# Side-chain choices for a minibinder against a DUF3703 protein

How does a small protein grip a surface that is mostly oily but carries positive charges at both ends? This site on a DUF3703 domain-containing protein from Cyanobacteriota is a leucine-rich stretch flanked by arginines, so a binder has to cover the hydrocarbon while leaving polar groups either paired or open to water. All structures and binding effects described here were computed, and none has been tested by experiment.

Target sequence: MKAMIRQHFESELARAKAATAEQDFEAAWTALQRAHLLGQRDAIAHTVAHWHMLTLAWQQRDFKEIRGQIMPTLLAFPLTLLLGPVRQLRGGKANSNSSENSSIPEDIQQLLEQ

Starting 71-residue minibinder: SEAAEELIAWFFTEDQVRDLLDDFDEVVESLKRLPDGAYRRLFPRARRPFKRFFRRILPIHARVRRRRARQ

Predicted structure:
Amino acid sequence: MKAMIRQHFESELARAKAATAEQDFEAAWTALQRAHLLGQRDAIAHTVAHWHMLTLAWQQRDFKEIRGQIMPTLLAFPLTLLLGPVRQLRGGKANSNSSENSSIPEDIQQLLEQ
Amino acid sequence: SEAAEELIAWFFTEDQVRDLLDDFDEVVESLKRLPDGAYRRLFPRARRPFKRFFRRILPIHARVRRRRARQ
Repeated sequence: MKAMIRQHFESELARAKAATAEQDFEAAWTALQRAHLLGQRDAIAHTVAHWHMLTLAWQQRDFKEIRGQIMPTLLAFPLTLLLGPVRQLRGGKANSNSSENSSIPEDIQQLLEQ
Repeated sequence: SEAAEELIAWFFTEDQVRDLLDDFDEVVESLKRLPDGAYRRLFPRARRPFKRFFRRILPIHARVRRRRARQ
């Protein structure tokens, strides 16, 4: 994982934590989905992103989202090693509008193309 | 057992399993565009047990749905 991408990944995780402390859960999820996009081809970062998503879902008592994050959190490492080089990029939230999950923000796309 | 099937269906949602199986199929086509290397050579064998495992979860979801409909 390139150092610039790691720096932005860590920045998005910090943003999610700050937004959660302010109970701005929409901003927290936006930041985690951005972190997931940045890290989903790195086996460790991908697992970390899903762990944070599981933690946030638990803090919100969103049991439907908790259910949806269990498989990705447990399997992100081995599946990223297997599929990461060729897998299509995704936002990572289990229960969201599909149209919003299909678009990659332009700034994220530019970072990943470097 | 029926209890084990309910647990499996809860942890591995049907949508996630279907999306993963689609990824396995899509990756096969993308593999042809990669240069020769360890990944391209090993991927077809390495994915087989994962794909087989997840394919067995879909019938579990169907059985759980039918069981709940009879309740």

Below, residues numbered 67 or higher belong to the target, and those with lower numbers to the binder. In the starting model, the binder's first helix met Arg67 and Ile70, its second ran from Gly68 toward Val86 and Arg90, and its third laid aromatic rings along the leucines. Each round was compared with the parent, the best design up to that point.

## Round 1: T13P

Predicted binding was stronger with T13P, and this variant became the parent. Thr13, in the loop between the first two helices, had rested against Arg67. Pro13 lay against Met71 instead, and Val17 joined it there, although Gln16 lost its packing against Gly68. Proline restricts the backbone, which may have helped position the second helix.

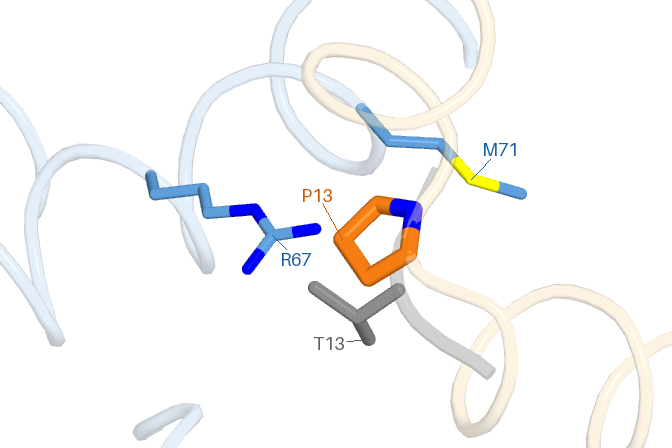
T13P beside target Arg67 and Met71, with the old side chain in gray, the new one in orange and target residues in blue. In every panel, a dashed line is a polar contact in that particular model; some don't hold up in repeat predictions, and the text doesn't count them.

## Round 2: W10Q, F11W and F12G

Together, W10Q, F11W and F12G were expected to reduce affinity sharply. At the end of the parent's first helix, Trp10 covered Arg67 and Ile70 and Phe11 touched Ile70, while Phe12 in the loop met Met71. The variant could not be placed reliably on the target. Losing aromatic surface is a plausible cause, but the three effects could not be separated.

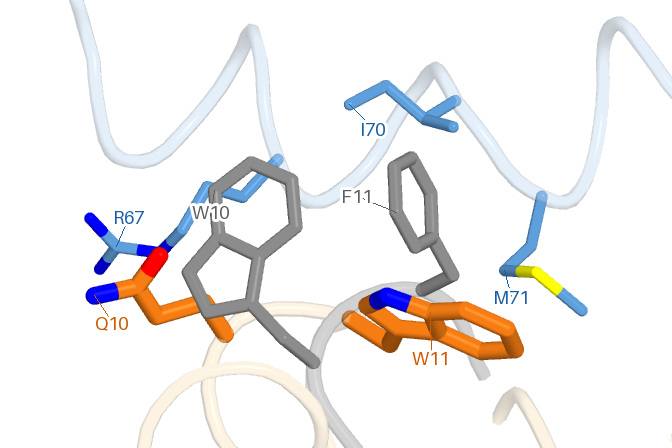
W10Q and F11W with target Arg67, Ile70 and Met71.

## Round 3: Q16V

Q16V was predicted to be strongly deleterious. From the second helix, Gln16 had hydrogen-bonded to the backbone of Gly68 and nestled against Met71 and Pro72. With valine, no dependable binding arrangement emerged, perhaps because its short, nonpolar side chain cannot supply that bond.

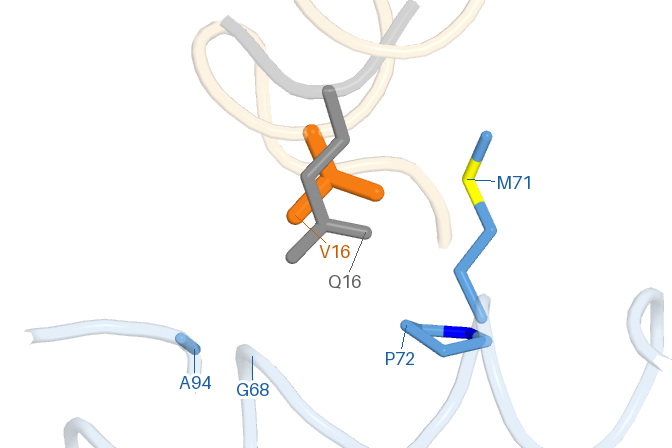
Q16V with target Gly68, Met71, Pro72 and Ala94.

## Round 4: F43L

With F43L, predicted binding was weaker. Phe43 in the third helix had spanned Leu82 and Leu83, whereas leucine reached only Leu82. Tyr39 also lost touch with Val86, and new contacts elsewhere did not compensate. The breadth of the ring seemed to matter as well as its hydrophobicity.

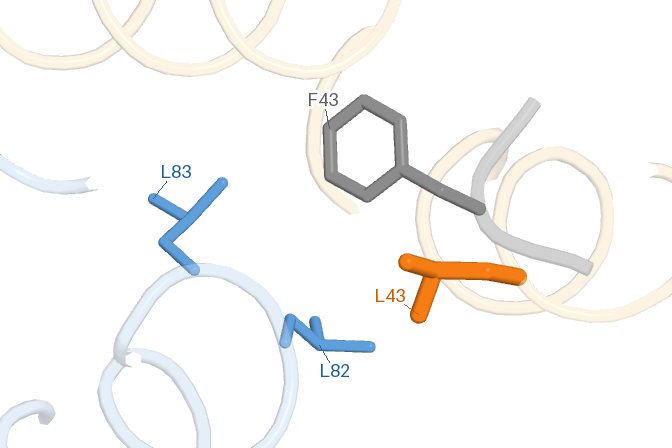
F43L beside target Leu82 and Leu83.

## Round 5: L20I

L20I reduced predicted binding. In the second helix, isoleucine kept leucine's contact with Leu79 and added Met71, but Val17 came away from Met71 and Tyr39 from Val86. Moving the side-chain branch closer to the backbone may have disturbed the surrounding fit.

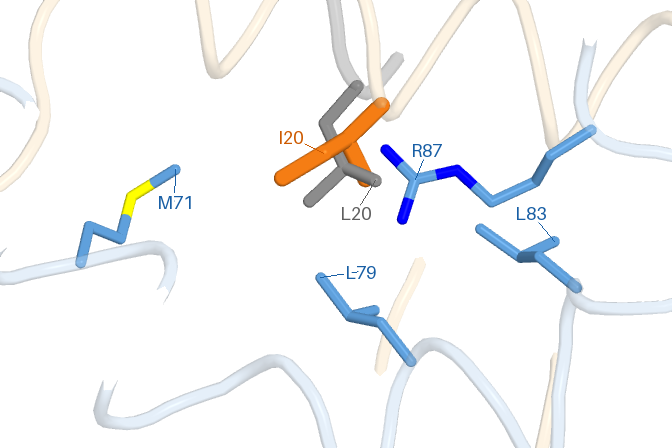
L20I with target Met71, Leu79, Leu83 and Arg87.

## Round 6: W10F

The W10F substitution was predicted to be roughly neutral, so the parent kept tryptophan. Phenylalanine preserved the backbone hydrogen bond to Arg67 and the packing against it, while giving up Ile70. A smaller ring was apparently enough, consistent with the general tendency of aromatic faces to associate with arginine.

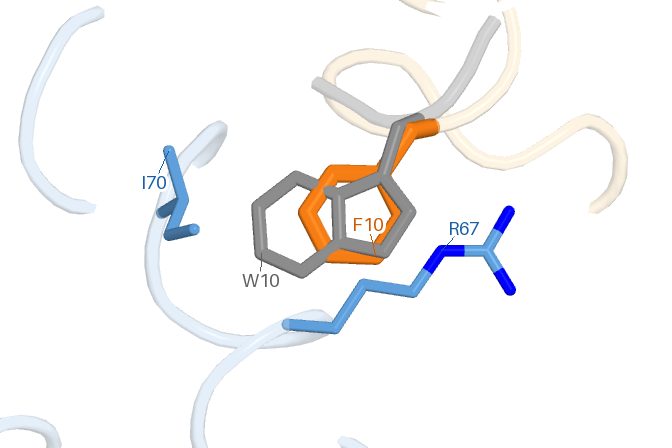
W10F next to target Arg67 and Ile70.

## Round 7: A46K

A46K was expected to reduce affinity. Ala46 in the third helix had only grazed Leu82, and lysine found no lasting partner. Meanwhile, Phe24 lost Leu82, and Tyr39 lost both its hydrogen bond to the Leu82 backbone and its contact with Pro85. A long, charged side chain may have unsettled this oily corner.

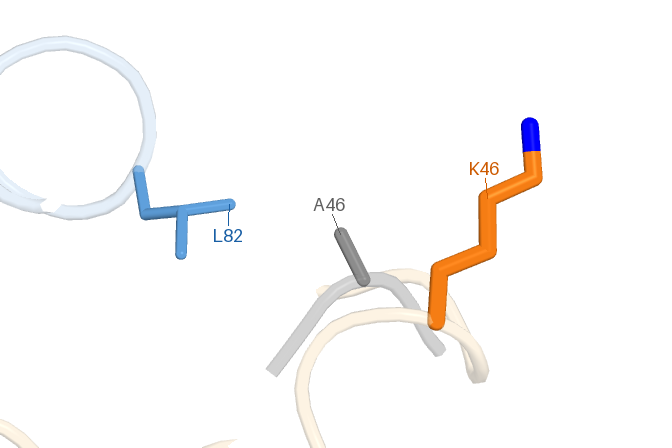
A46K near target Leu82.

## Round 8: V27L

Predicted binding was weaker after V27L. Val27 in the second helix had touched Val86, and leucine extended to Leu83 as well. However, Phe24 parted from Leu82, and Tyr39 let go of Leu82 and Pro85. The larger residue seemed to gain its contact at its neighbors' expense.

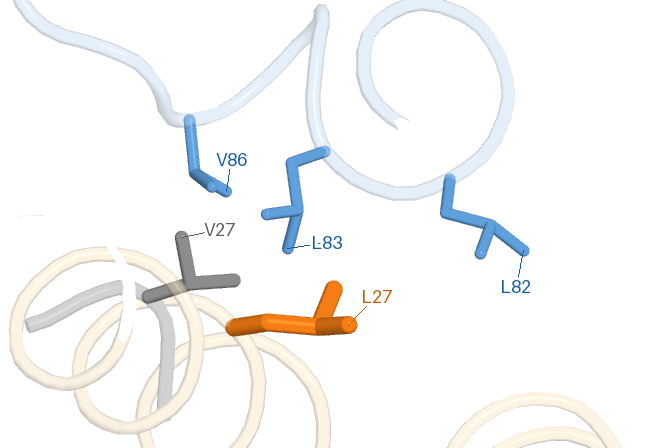
V27L with target Leu82, Leu83 and Val86.

## Round 9: R47L

R47L was predicted to be deleterious. Arginine and leucine alike only brushed Leu82 from the third helix, so direct contacts did not explain the result. The effect may have been indirect, since Phe24 shifted from Leu82 to Leu79 and Tyr39 again lost its hold on Leu82 and Pro85.

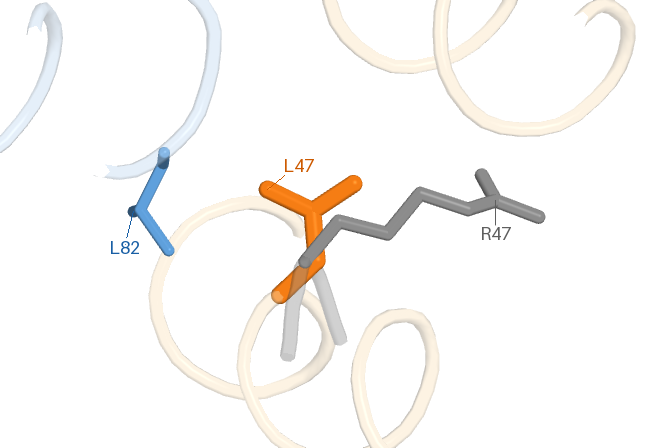
R47L near target Leu82.

## Round 10: Q16N

Q16N made predicted binding much weaker. Asparagine carries the same amide as glutamine on a chain one carbon shorter. It retained the Gly68 hydrogen bond and the Met71 contact but no longer reached Pro72. The bond alone therefore appeared insufficient, and glutamine's length probably mattered too.

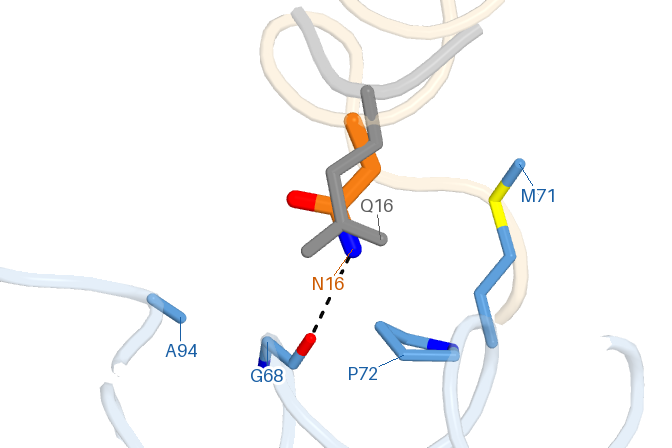
Q16N with target Gly68, Met71, Pro72 and Ala94.

## Round 11: D23Y

A large loss of affinity was expected from D23Y. Asp23 in the second helix had formed salt bridges with Arg87 and Arg90, and the tyrosine variant gave no trustworthy model of the complex. A bulky, neutral ring presumably could not replace a compact negative charge beside these arginines.

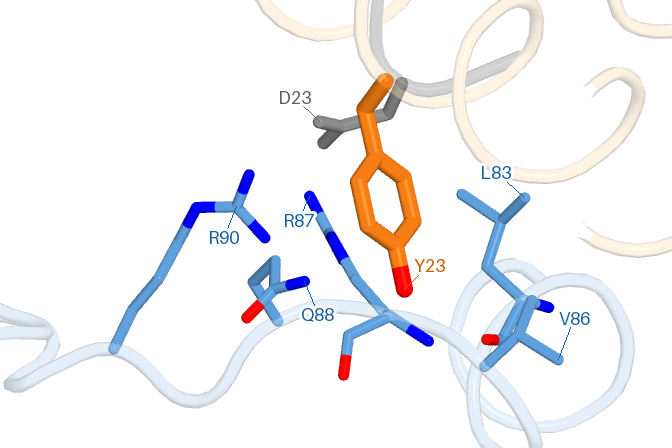
The D23Y variant laid onto the parent's pose, with target Leu83, Val86, Arg87, Gln88 and Arg90.

## Round 12: P13D

Predicted binding was reduced by P13D. Aspartate traded proline's Met71 contact for packing and a salt bridge with Arg67, while Gln16 and Val17 also lost Met71. The new charge pair was apparently worth less than the hydrophobic cluster that accompanied proline.

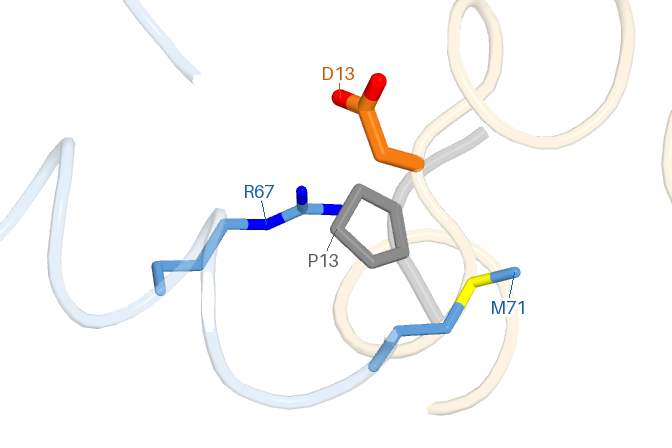
P13D beside target Arg67 and Met71.

## Round 13: V27A

V27A improved predicted binding and was carried forward. Alanine still touched Val86, as valine had, and Ser30 now settled against that residue too. Taken with V27L, this suggested that a small side chain at position 27 lets the helix sit more comfortably against the target's loop.

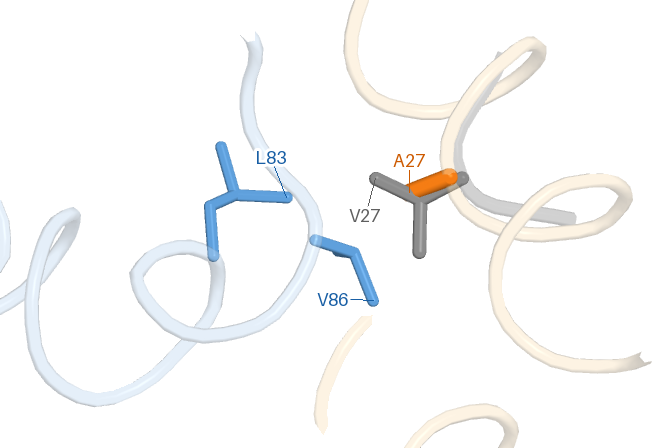
V27A with target Leu83 and Val86.

## Round 14: Q16I

With Q16I, predicted binding was far weaker. Isoleucine made nonpolar contact with Gly68, Met71 and Pro72 but could not form glutamine's hydrogen bond. Alongside the valine and asparagine results, this implied that position 16 needs both reach and a polar tip.

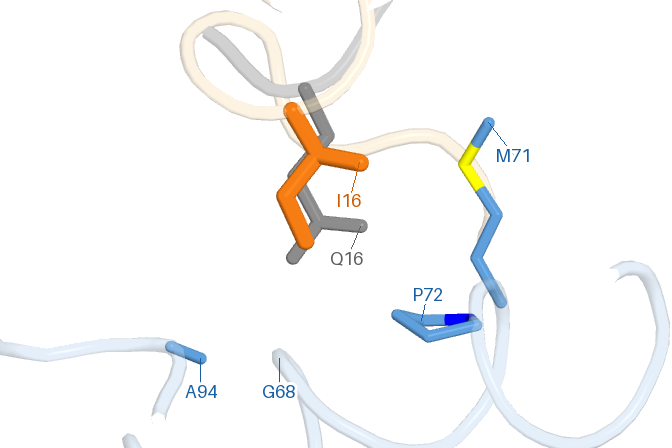
Q16I among target Gly68, Met71, Pro72 and Ala94.

## Round 15: W10D

W10D was predicted to be highly deleterious. Where tryptophan had covered Arg67 and Ile70, aspartate scarcely reached Arg67. The backbone hydrogen bonds from positions 9 and 10 to that arginine disappeared, and Pro13 and Val17 lost Met71. A broad ring seemed to suit this spot much better than an opposite charge.

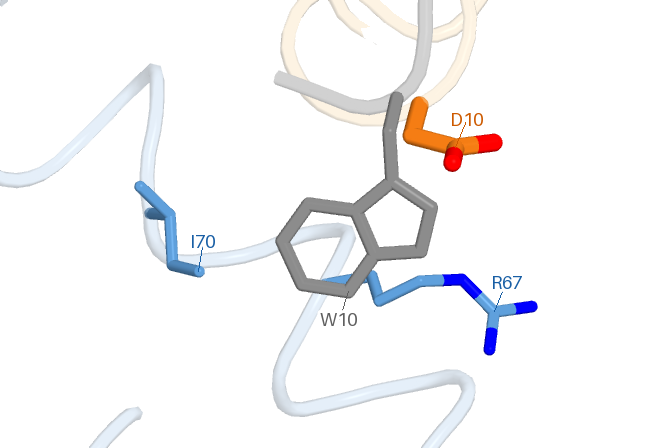
W10D next to target Arg67 and Ile70.

## Round 16: F11I

F11I was expected to enhance affinity, and it joined the parent. Phe11 had leaned on Ile70, whereas isoleucine only skimmed Ile70, Met71 and Leu74. These contacts did not account for the gain, though the result suggested that position 11 does not need a ring.

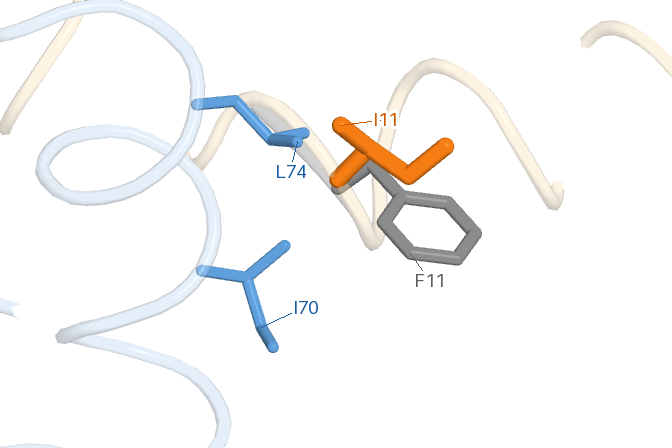
F11I with target Ile70 and Leu74.

## Round 17: F24L, S30R and L31V

The combination of F24L, S30R and L31V was predicted to be beneficial, and all three second-helix substitutions were kept. Leu24 held on to Leu83 but gave up phenylalanine's contact with Leu82. Arg30 lay against Val86 as serine had and added a hydrogen bond to its backbone. Val31 sat against Val86, which Leu31 had hardly reached, while Tyr39 lost that contact. A closer fit around Val86 may explain the gain, but no substitution was tested alone.

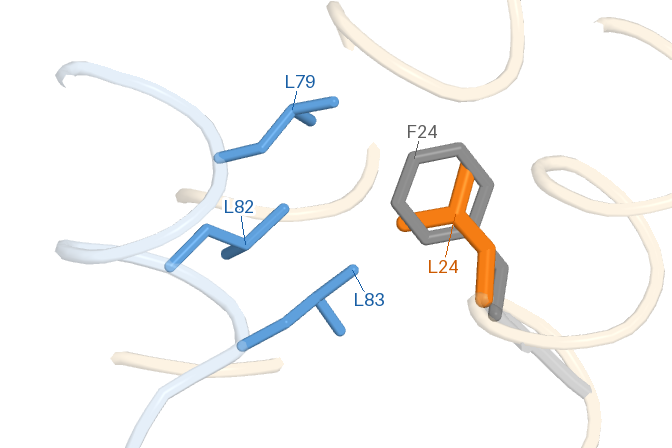
F24L with target Leu79, Leu82 and Leu83.

## Round 18: F43R

Predicted binding fell steeply with F43R. Arginine hydrogen-bonded to the backbone of Leu81 but abandoned the ring's contacts with Leu82 and Leu83, and Phe50 lost Pro78. As with F43L, the likely cost was poorer coverage of the leucines, here compounded by placing a charge beside them.

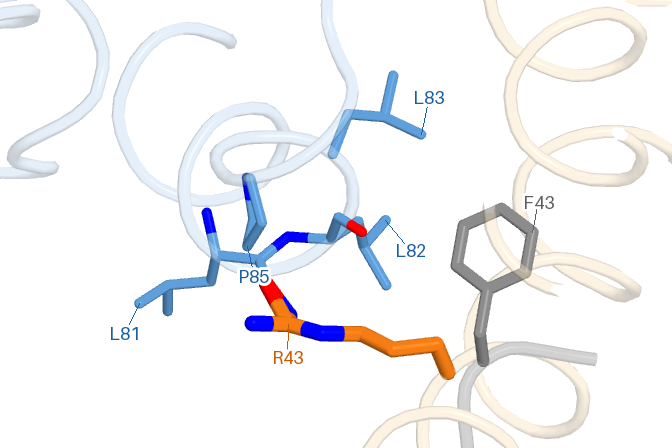
F43R with target Leu81, Leu82, Leu83 and Pro85.

## Round 19: W10Q, R30V and A46I

Combining W10Q, R30V and A46I greatly reduced predicted binding, leaving the parent in place. Gln10 still touched Arg67 but lost Ile70, and neither it nor Ala9 kept a backbone hydrogen bond to the arginine. Val30 touched Val86 without Arg30's hydrogen bond, and Val31 slipped off that residue. Ile46 made fuller contact with Leu82 than alanine had. Losing the ring at position 10 would fit the W10D result, but the blame could not be assigned to one substitution.

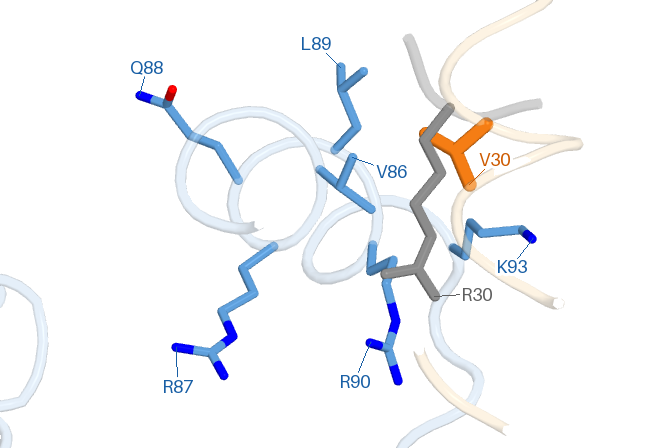
R30V with target Val86, Arg87, Gln88, Leu89, Arg90 and Lys93.

## The final design

The best design came from round 17 and carried F11I, T13P, F24L, V27A, S30R and L31V. Its predicted binding was much stronger than that of the starting sequence, and its interface was modeled with confidence.

Final sequence: SEAAEELIAWIFPEDQVRDLLDDLDEAVERVKRLPDGAYRRLFPRARRPFKRFFRRILPIHARVRRRRARQ

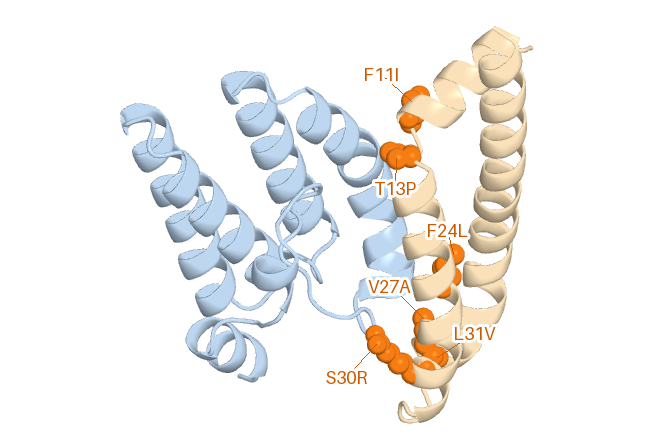
The whole final complex, with the target in pale blue, the binder in pale orange and side chains that differ from the start as orange spheres.

## What this target wants from a binder

The predictions favored a hydrophobic face with precisely placed polar anchors. On the binder, that meant an aromatic ring at position 10 against target Arg67, glutamine at 16 to reach the Gly68 backbone and Pro72, aspartate at 23 for Arg87 and Arg90, and phenylalanine at 43 across Leu82 and Leu83. Phe12, Leu20, Phe50 and Phe54 covered the stretch from Met71 to Leu82 in the final model, and Tyr39 bonded to the Leu82 backbone.

Around those anchors, the models preferred isoleucine at 11, proline at 13 and a small residue at 27, with Leu24, Arg30 and Val31 favored as a set. They disfavored shortening Gln16 or removing its amide, exchanging Asp23 for a neutral ring, enlarging position 27, and replacing the rings at 10 or 43 with charged groups. Even the peripheral substitutions A46K and R47L carried a predicted cost. A new salt bridge, hydrogen bond or contact often failed to improve predicted binding when existing packing was lost along the way.